# Editing a minibinder against a head-tail joining protein

The target was the head-tail joining protein from Dolichocephalovirinae.

Target sequence: MASLSKVIQRGVDTAFKAIGDIAKPGTWRQIRTTGTNAIDITGGVPIQPYTDYPLPRVVFARFKQEETDHTTITLNDQKVLFPRQDLPVEPADSDAVIDSKGRLWQVVRVMSPPADAVVICQVRAS

Starting binder: MKKINKKYKKLAEQLLKEFEIIIKELKNNIEAAKSFLEVLYILAGEVAGTGDKEKAKFFFKLLGEIKKAFENDEEYLKEIEEEEKKFYKKVEKN

Modelled complex:
Amino acid sequence: MASLSKVIQRGVDTAFKAIGDIAKPGTWRQIRTTGTNAIDITGGVPIQPYTDYPLPRVVFARFKQEETDHTTITLNDQKVLFPRQDLPVEPADSDAVIDSKGRLWQVVRVMSPPADAVVICQVRAS
Amino acid sequence: MKKINKKYKKLAEQLLKEFEIIIKELKNNIEAAKSFLEVLYILAGEVAGTGDKEKAKFFFKLLGEIKKAFENDEEYLKEIEEEEKKFYKKVEKN
Repeated sequence: MASLSKVIQRGVDTAFKAIGDIAKPGTWRQIRTTGTNAIDITGGVPIQPYTDYPLPRVVFARFKQEETDHTTITLNDQKVLFPRQDLPVEPADSDAVIDSKGRLWQVVRVMSPPADAVVICQVRAS
Repeated sequence: MKKINKKYKKLAEQLLKEFEIIIKELKNNIEAAKSFLEVLYILAGEVAGTGDKEKAKFFFKLLGEIKKAFENDEEYLKEIEEEEKKFYKKVEKN
């Protein structure tokens, strides 16, 4: 018998196939926190290394109007959704998402995914 | 009267068969079912915003099938029906 997580993963994969081109390719930018607090000697600004992972199918969705306020969830915030199986690393609040137009969205928080089958996060354009 | 797009109809039939298996598992784990329904509602909202009525109708049908899994949870059924009203309004506007 397939595990509950794998059954839900198939359901998520099926749902993303059904919406077709509404899900656009994107990039998950993992901020590396290990290995360095190196400072660019000339500028003094820390350089944060990162690794980019392609995401073949990402949905950006608006928060409901009743969910928004001007502090915790702003009008410019969006939900990002994609199948968990498309990301080979653990998503973290320090990471970023690059949309299909090349715009960078800072992850504000990673929401608890259902049965680890989908990544849902709040993002904010920087 | 327009015929249903045959390409999407075949895909929808395939997806509904896969969902029968998922529905059986969701009856055994209502918290996972609620979380999965939230994903579906978000996706349905984006479909409704595009005006693609055939895809919207398919997601409405999927929600209806999942709703049957909660036949004895009247409060959750009421929540589902409220989200369906919002979804249907978006489909009508587009």

Both the complex structures and the binding effects judged from them were predictions, not measurements.

## Round 1: N29Y, V39W, I42Q

The binder's loop residue Asn29 rested against target Leu4, while Val39 and Ile42 in helix 2 met target Val118 and Leu81, respectively. With these edits included, the binder was predicted to underperform the starting design, which remained the incumbent.

The variant could not be placed reliably on the target. Tryptophan may have been too large for the space valine filled, but its effect was not isolated.

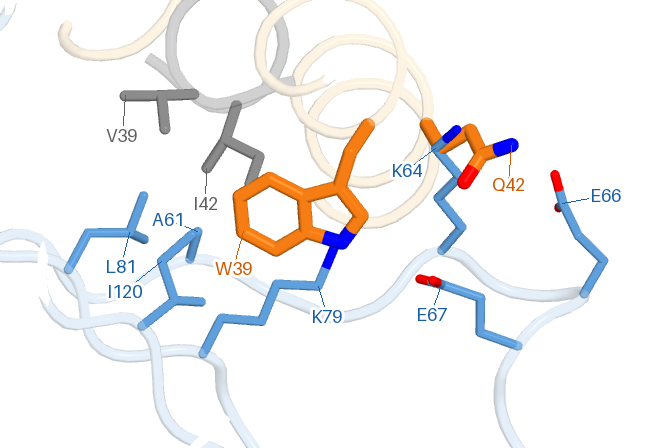
V39W and I42Q laid onto the incumbent's pose near target Lys79, Leu81 and Ile120, with old side chains gray, new ones orange and target residues blue. Only one of the repeated predictions is pictured each time, with dashes for its possible hydrogen bonds; the text counts only contacts that most of the models share.

## Round 2: F19I, L43M

Phe19 in binder helix 1 grazed target Gly11 and Thr14, and Leu43 in helix 2 sat among target Ala15, Phe16, Ile19 and Val59. In the prediction, the variant looked like neither a better nor a worse binder than the incumbent, and it was not kept.

Binder Ile19 made no lasting contact, while Met43 retained all of leucine's partners except Val59. Methionine, flexible and nonpolar, probably suited this hydrophobic patch about as well.

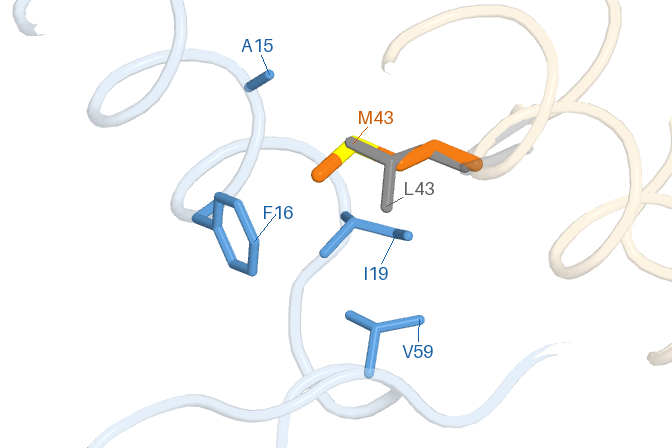
L43M among target Ala15, Phe16, Ile19 and Val59.

## Round 3: L40Y, V47M

In binder helix 2, Leu40 brushed target Ala15, and Val47 lay against target Ile19 and Ile22. Predicted affinity after these edits stood below that of the incumbent, so both were dropped.

No dependable binding arrangement emerged. Both replacements were larger, and either may have crowded the interface.

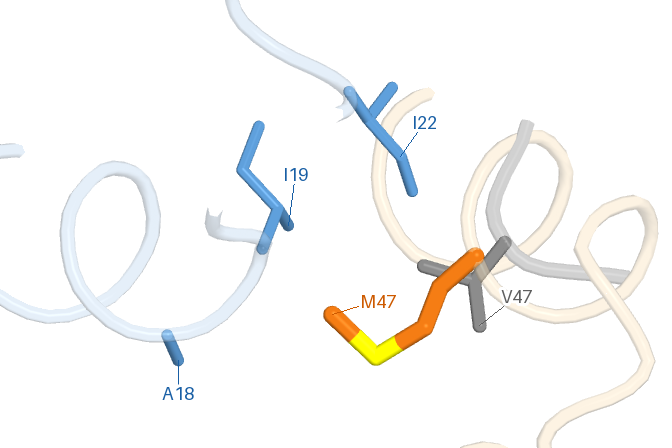
V47M near target Ala18, Ile19 and Ile22.

## Round 4: E46Q, T50A, E83K

Glu46 and Thr50 in binder helix 2 touched target Ala61 and Ile22, respectively, and Glu83 in helix 4 formed a salt bridge with target Lys64. Computed affinity following the edits turned out essentially unchanged, and the incumbent stayed.

Gln46 kept target Ala61 and added Val59, Ala50 still met target Ile22, and Lys83 only skimmed target Lys64. The lost salt bridge seemed dispensable, unless the other edits compensated for it.

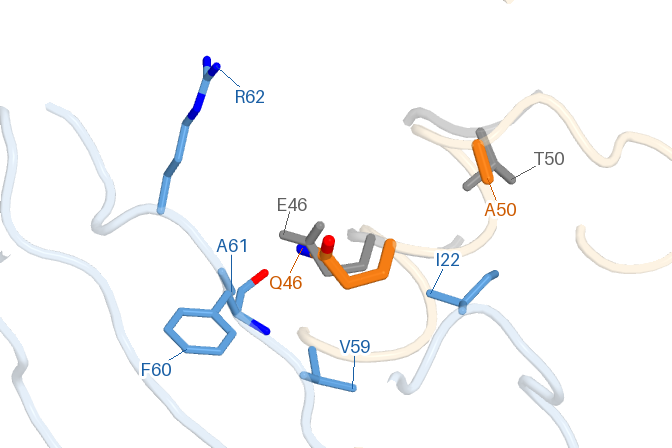
E46Q and T50A with target Ile22, Val59 and Ala61.

## Round 5: L11M, L15V, N29F

In binder helix 1, Leu11 just reached target Ala18, and Leu15 covered target Thr14 and Ala18; the loop's Asn29 met target Leu4. As long as it carried these edits, the binder was expected to trail the incumbent, and they were discarded.

Its position on the target was uncertain. A shorter, β-branched valine at position 15 might have weakened both the packing and the helix.

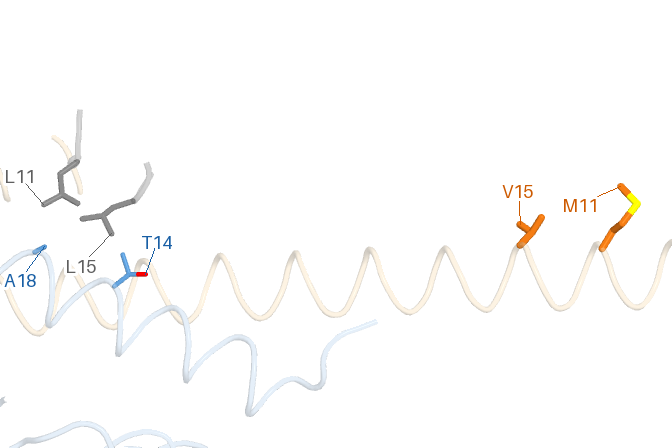
L15V and L11M laid onto the incumbent's pose beside target Thr14 and Ala18.

## Round 6: E25K, E38L, E83K

Binder Glu25 in helix 1 leaned on target Val7, while Glu38 in helix 2 and Glu83 formed salt bridges with target Lys79 and Lys64, respectively. The modelled variant looked like a worse binder than the incumbent and was set aside.

Its contacts could not be assigned with confidence. Since E83K had been tolerated in round 4, suspicion fell on the other edits, or on the combined shift toward positive charge near target lysines.

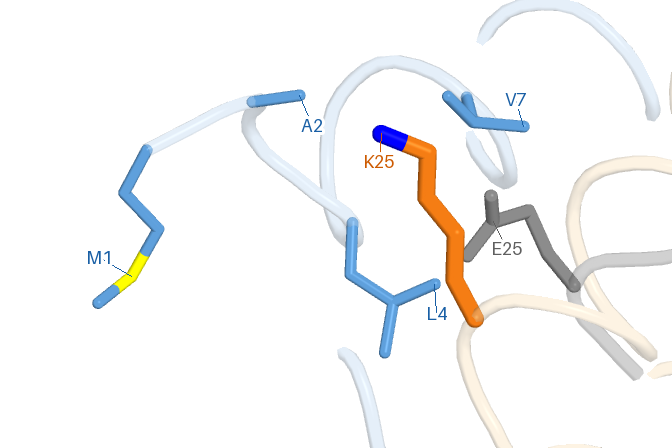
E25K near target Leu4 and Val7.

## Round 7: N29H, L40D, E83D

Binder Asn29 contacted target Leu4, Leu40 lay at the edge of target Ala15, and Glu83 paired with target Lys64. Expected affinity after the edits fell below that of the incumbent, which was retained.

The prediction settled on no clear complex. Placing a charged aspartate beside nonpolar target Ala15 was a plausible cost, since burying a carboxylate strips away its water.

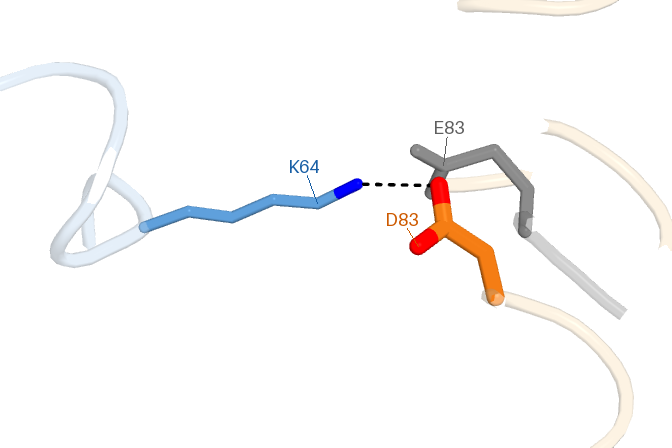
E83D beside target Lys64.

## Round 8: V47T, K55I, E83S

Binder Val47 packed against target Ile19 and Ile22, Lys55 in helix 3 hydrogen-bonded to the backbone of target Ile19, and Glu83 bridged to target Lys64. Predicted affinity following these edits turned out lower, and none was kept.

No trustworthy structure showed the new contacts. Isoleucine's side chain could not donate lysine's hydrogen bond, and threonine brought a hydroxyl to a hydrophobic site; either could have contributed.

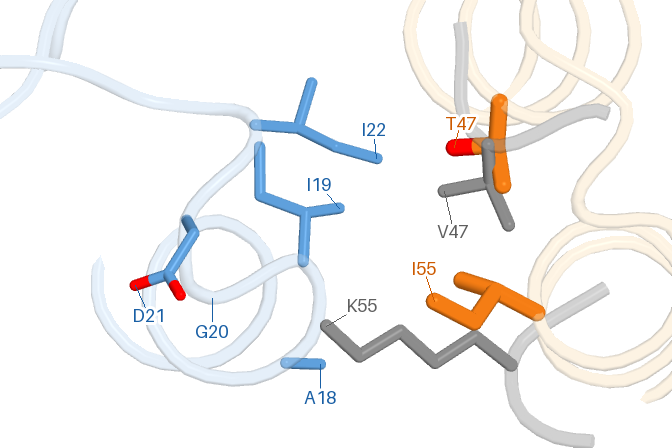
K55I and V47T near target Ile19, Asp21 and Ile22.

## Round 9: L11F, V47F, F58L

Binder Leu11 and helix 3's Phe58 both lightly touched target Ala18, while Val47 sat against target Ile19 and Ile22. With these edits in place, the binder was predicted to bind more weakly than the incumbent, which stayed.

The binding geometry was unresolved. Every variant replacing Val47 had fared worse, suggesting a preference for a small hydrophobic residue, although each carried other edits too.

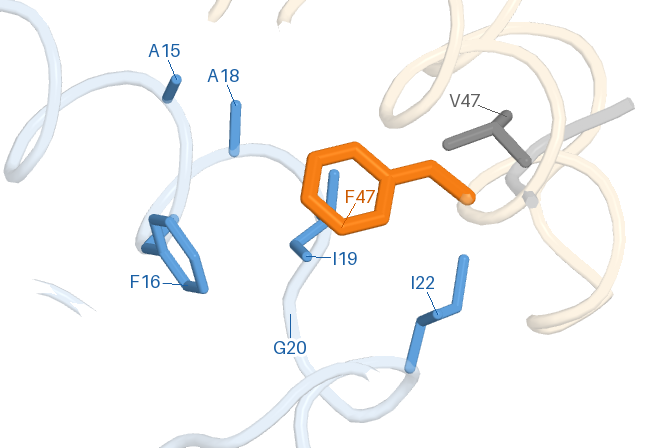
V47F laid onto the incumbent's pose near target Phe16, Ile19 and Ile22.

## Round 10: I42F, L43V, K86R

Binder Ile42 met target Leu81, Leu43 filled the patch around target Phe16, and Lys86 in helix 4 formed a salt bridge with target Glu66. As computed, the variant looked like a poorer binder than the incumbent and was dropped.

It found no well-defined placement. Arginine preserved the charge, so likelier causes were phenylalanine's bulk or valine lacking the reach of leucine and methionine.

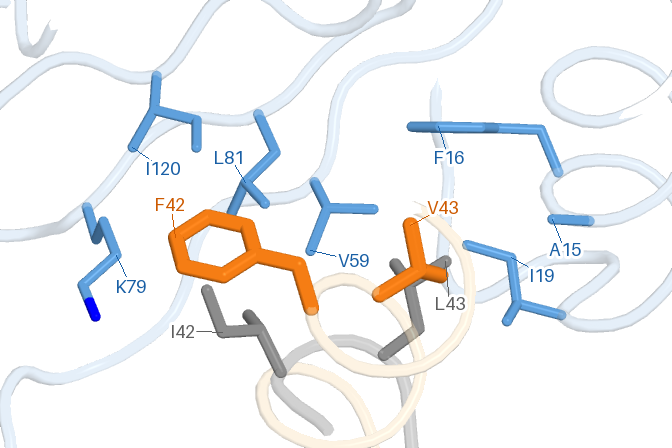
L43V and I42F with target Phe16, Ile19, Val59 and Leu81.

## Round 11: I22M, E38D, K55D

The binder's Ile22, in helix 1, touched target Val7; Glu38 paired with target Lys79, and Lys55 bonded to the backbone of target Ile19. Modelled affinity after the edits stood below the incumbent's, and they were not adopted.

The complex was too uncertain to interpret. Asp55 could not supply lysine's hydrogen bond and may also have repelled nearby target Asp21.

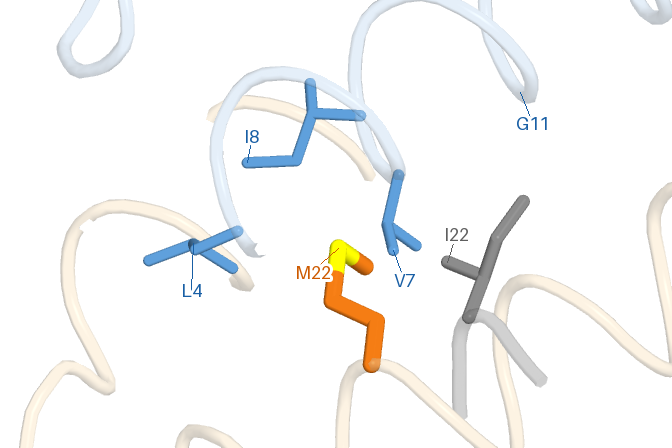
I22M near target Val7, Ile8 and Gly11.

## Round 12: I4K, G45F, K55R

Neither Ile4 in binder helix 1 nor Gly45 in helix 2 had a consistent target contact, whereas Lys55 held the backbone of target Ile19. Predicted affinity following these edits turned out higher, and the variant became the incumbent.

Arg55 kept the hydrogen bond and added a salt bridge to target Asp21. Phe45 grazed target Lys64, and Lys4 found no steady partner. Arginine's broad guanidinium group, able to engage backbone and carboxylate together, offered the likeliest explanation, though it was not tested alone.

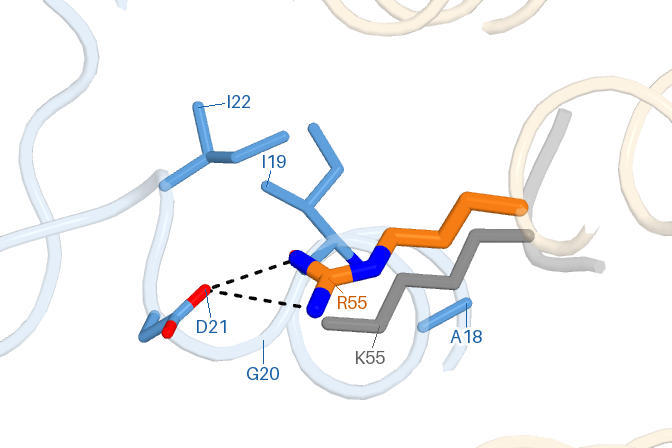
K55R with target Ile19, Gly20 and Asp21.

## Round 13: S35I, F36L, I42E

In the incumbent's helix 2, Ser35 lay against target Ala115, Phe36 against target Gly11 and Val12, and Ile42 against target Leu81. With these edits included, the binder was predicted to outbind the incumbent, and all were carried forward.

Ile35 reached target Ile8 and Pro113, and Leu36 stayed on target Gly11. Glu42 kept target Leu81 and formed a salt bridge with target Lys79, despite approaching the like charge of target Glu67. Elsewhere, binder Glu25 paired with target Arg10, Leu26 met target Val7, and Leu43 regained target Ala15. Added hydrophobic packing and charge pairing probably both helped.

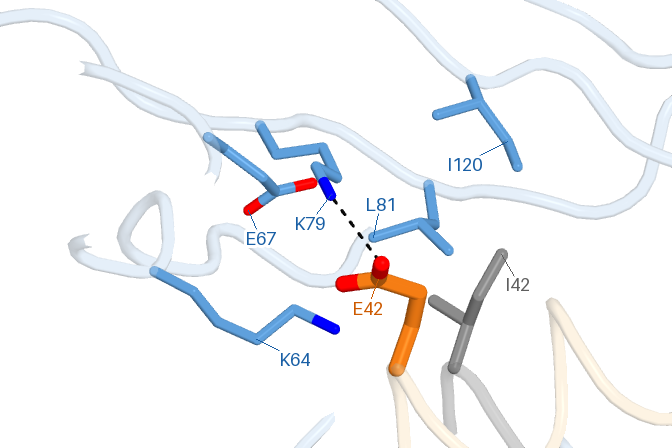
I42E among target Glu67, Lys79 and Leu81.

## Round 14: I22V, L40I

Binder Ile22 now rested on target Arg10 and Gly11, while Leu40 still only brushed target Ala15. In the prediction, the variant looked like a better binder than the incumbent and replaced it.

Val22 kept the same partners, Ile40 packed against target Ala15, and binder Phe19 settled onto target Gly11. These modest changes in shape may have let the helices fit more closely around the target's small residues.

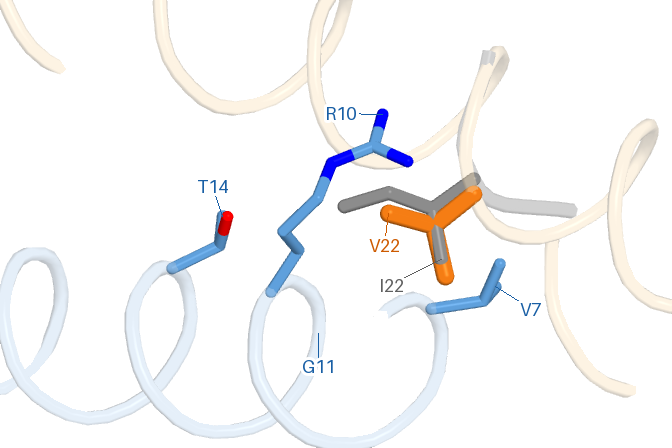
I22V beside target Val7, Arg10 and Gly11.

## Round 15: I35S, E42I

Binder Ile35 contacted target Ile8, Pro113 and Pro114, while Glu42 lay on target Leu81 and paired with target Lys79. Computed affinity after these reversions stood far below that of the incumbent, which was kept.

Ser35 scarcely reached target Pro114, and Ile42 retained only target Leu81, although binder Val22 gained target Val7. The lost packing and salt bridge apparently outweighed any relief from repulsion by target Glu67. The pair mattered, but their separate shares remained unknown.

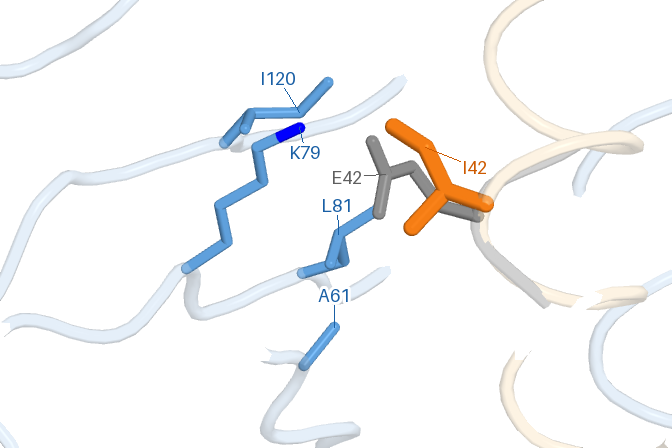
E42I near target Lys79, Leu81 and Ile120.

## Round 16: L36F, E38L, I40V

Binder Leu36 sat on target Gly11 and Val12, Glu38 now only skimmed target Pro113 and Ile120, and Ile40 met target Ala15. Predicted affinity following the edits turned out much lower, and they were discarded.

Phe36 kept only target Gly11, Leu38 grazed target Ile120, and Val40 lost steady contact. Binder Glu25 lost its bridge to target Arg10, and Ile35 traded target Pro113 for Ala115. Binder Glu18 gained a hydrogen bond to target Thr14, and Phe19 reached target Ala15. More bulk at position 36 and less at 40 may have shifted the fit, though every variant replacing Glu38 had also fared worse.

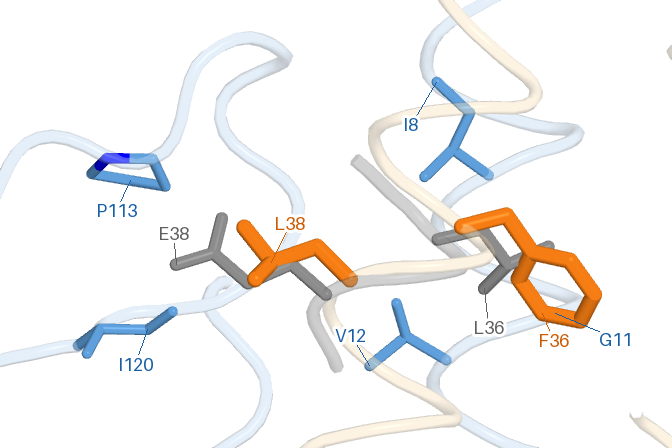
L36F and E38L with target Gly11, Val12, Pro113 and Ile120.

## What the target wanted

The best design came from round 14. It carried I4K, I22V, S35I, F36L, L40I, I42E, G45F and K55R, and was predicted to bind far better than the start, with a confidently modelled interface.

Final binder: MKKKNKKYKKLAEQLLKEFEIVIKELKNNIEAAKILLEVIYELAFEVAGTGDKERAKFFFKLLGEIKKAFENDEEYLKEIEEEEKKFYKKVEKN

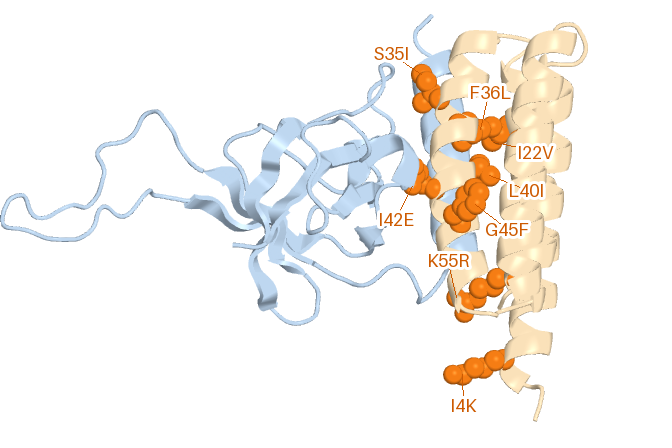
The final complex, with the target pale blue, the binder pale orange and side chains that differ from the start as orange spheres.

The predictions favored an aliphatic face on binder helix 2: Ile35 against target Ile8, Pro113 and Pro114; Leu36 and Ile40 along target Gly11, Val12 and Ala15; Val39 on target Val118; and Leu43 and Val47 around target Ile19. Binder Leu15, Phe19 and Val22 covered the same target helix, with Phe58 and Phe59 on target Ala18.

Around this core, they favored complementary charges: binder Glu25, Glu42, Arg55 and Lys86 opposite target Arg10, Lys79, Asp21 and Glu66, respectively. Binder positions 46, 50 and 83 appeared more tolerant.

They disfavored variants with bulky residues at binder positions 39, 40 or 47, shorter ones at 15, 35, 40 or 43, a replacement for Glu38, or no hydrogen-bond donor at 55. Because edits always came in groups, each of these preferences remained an inference.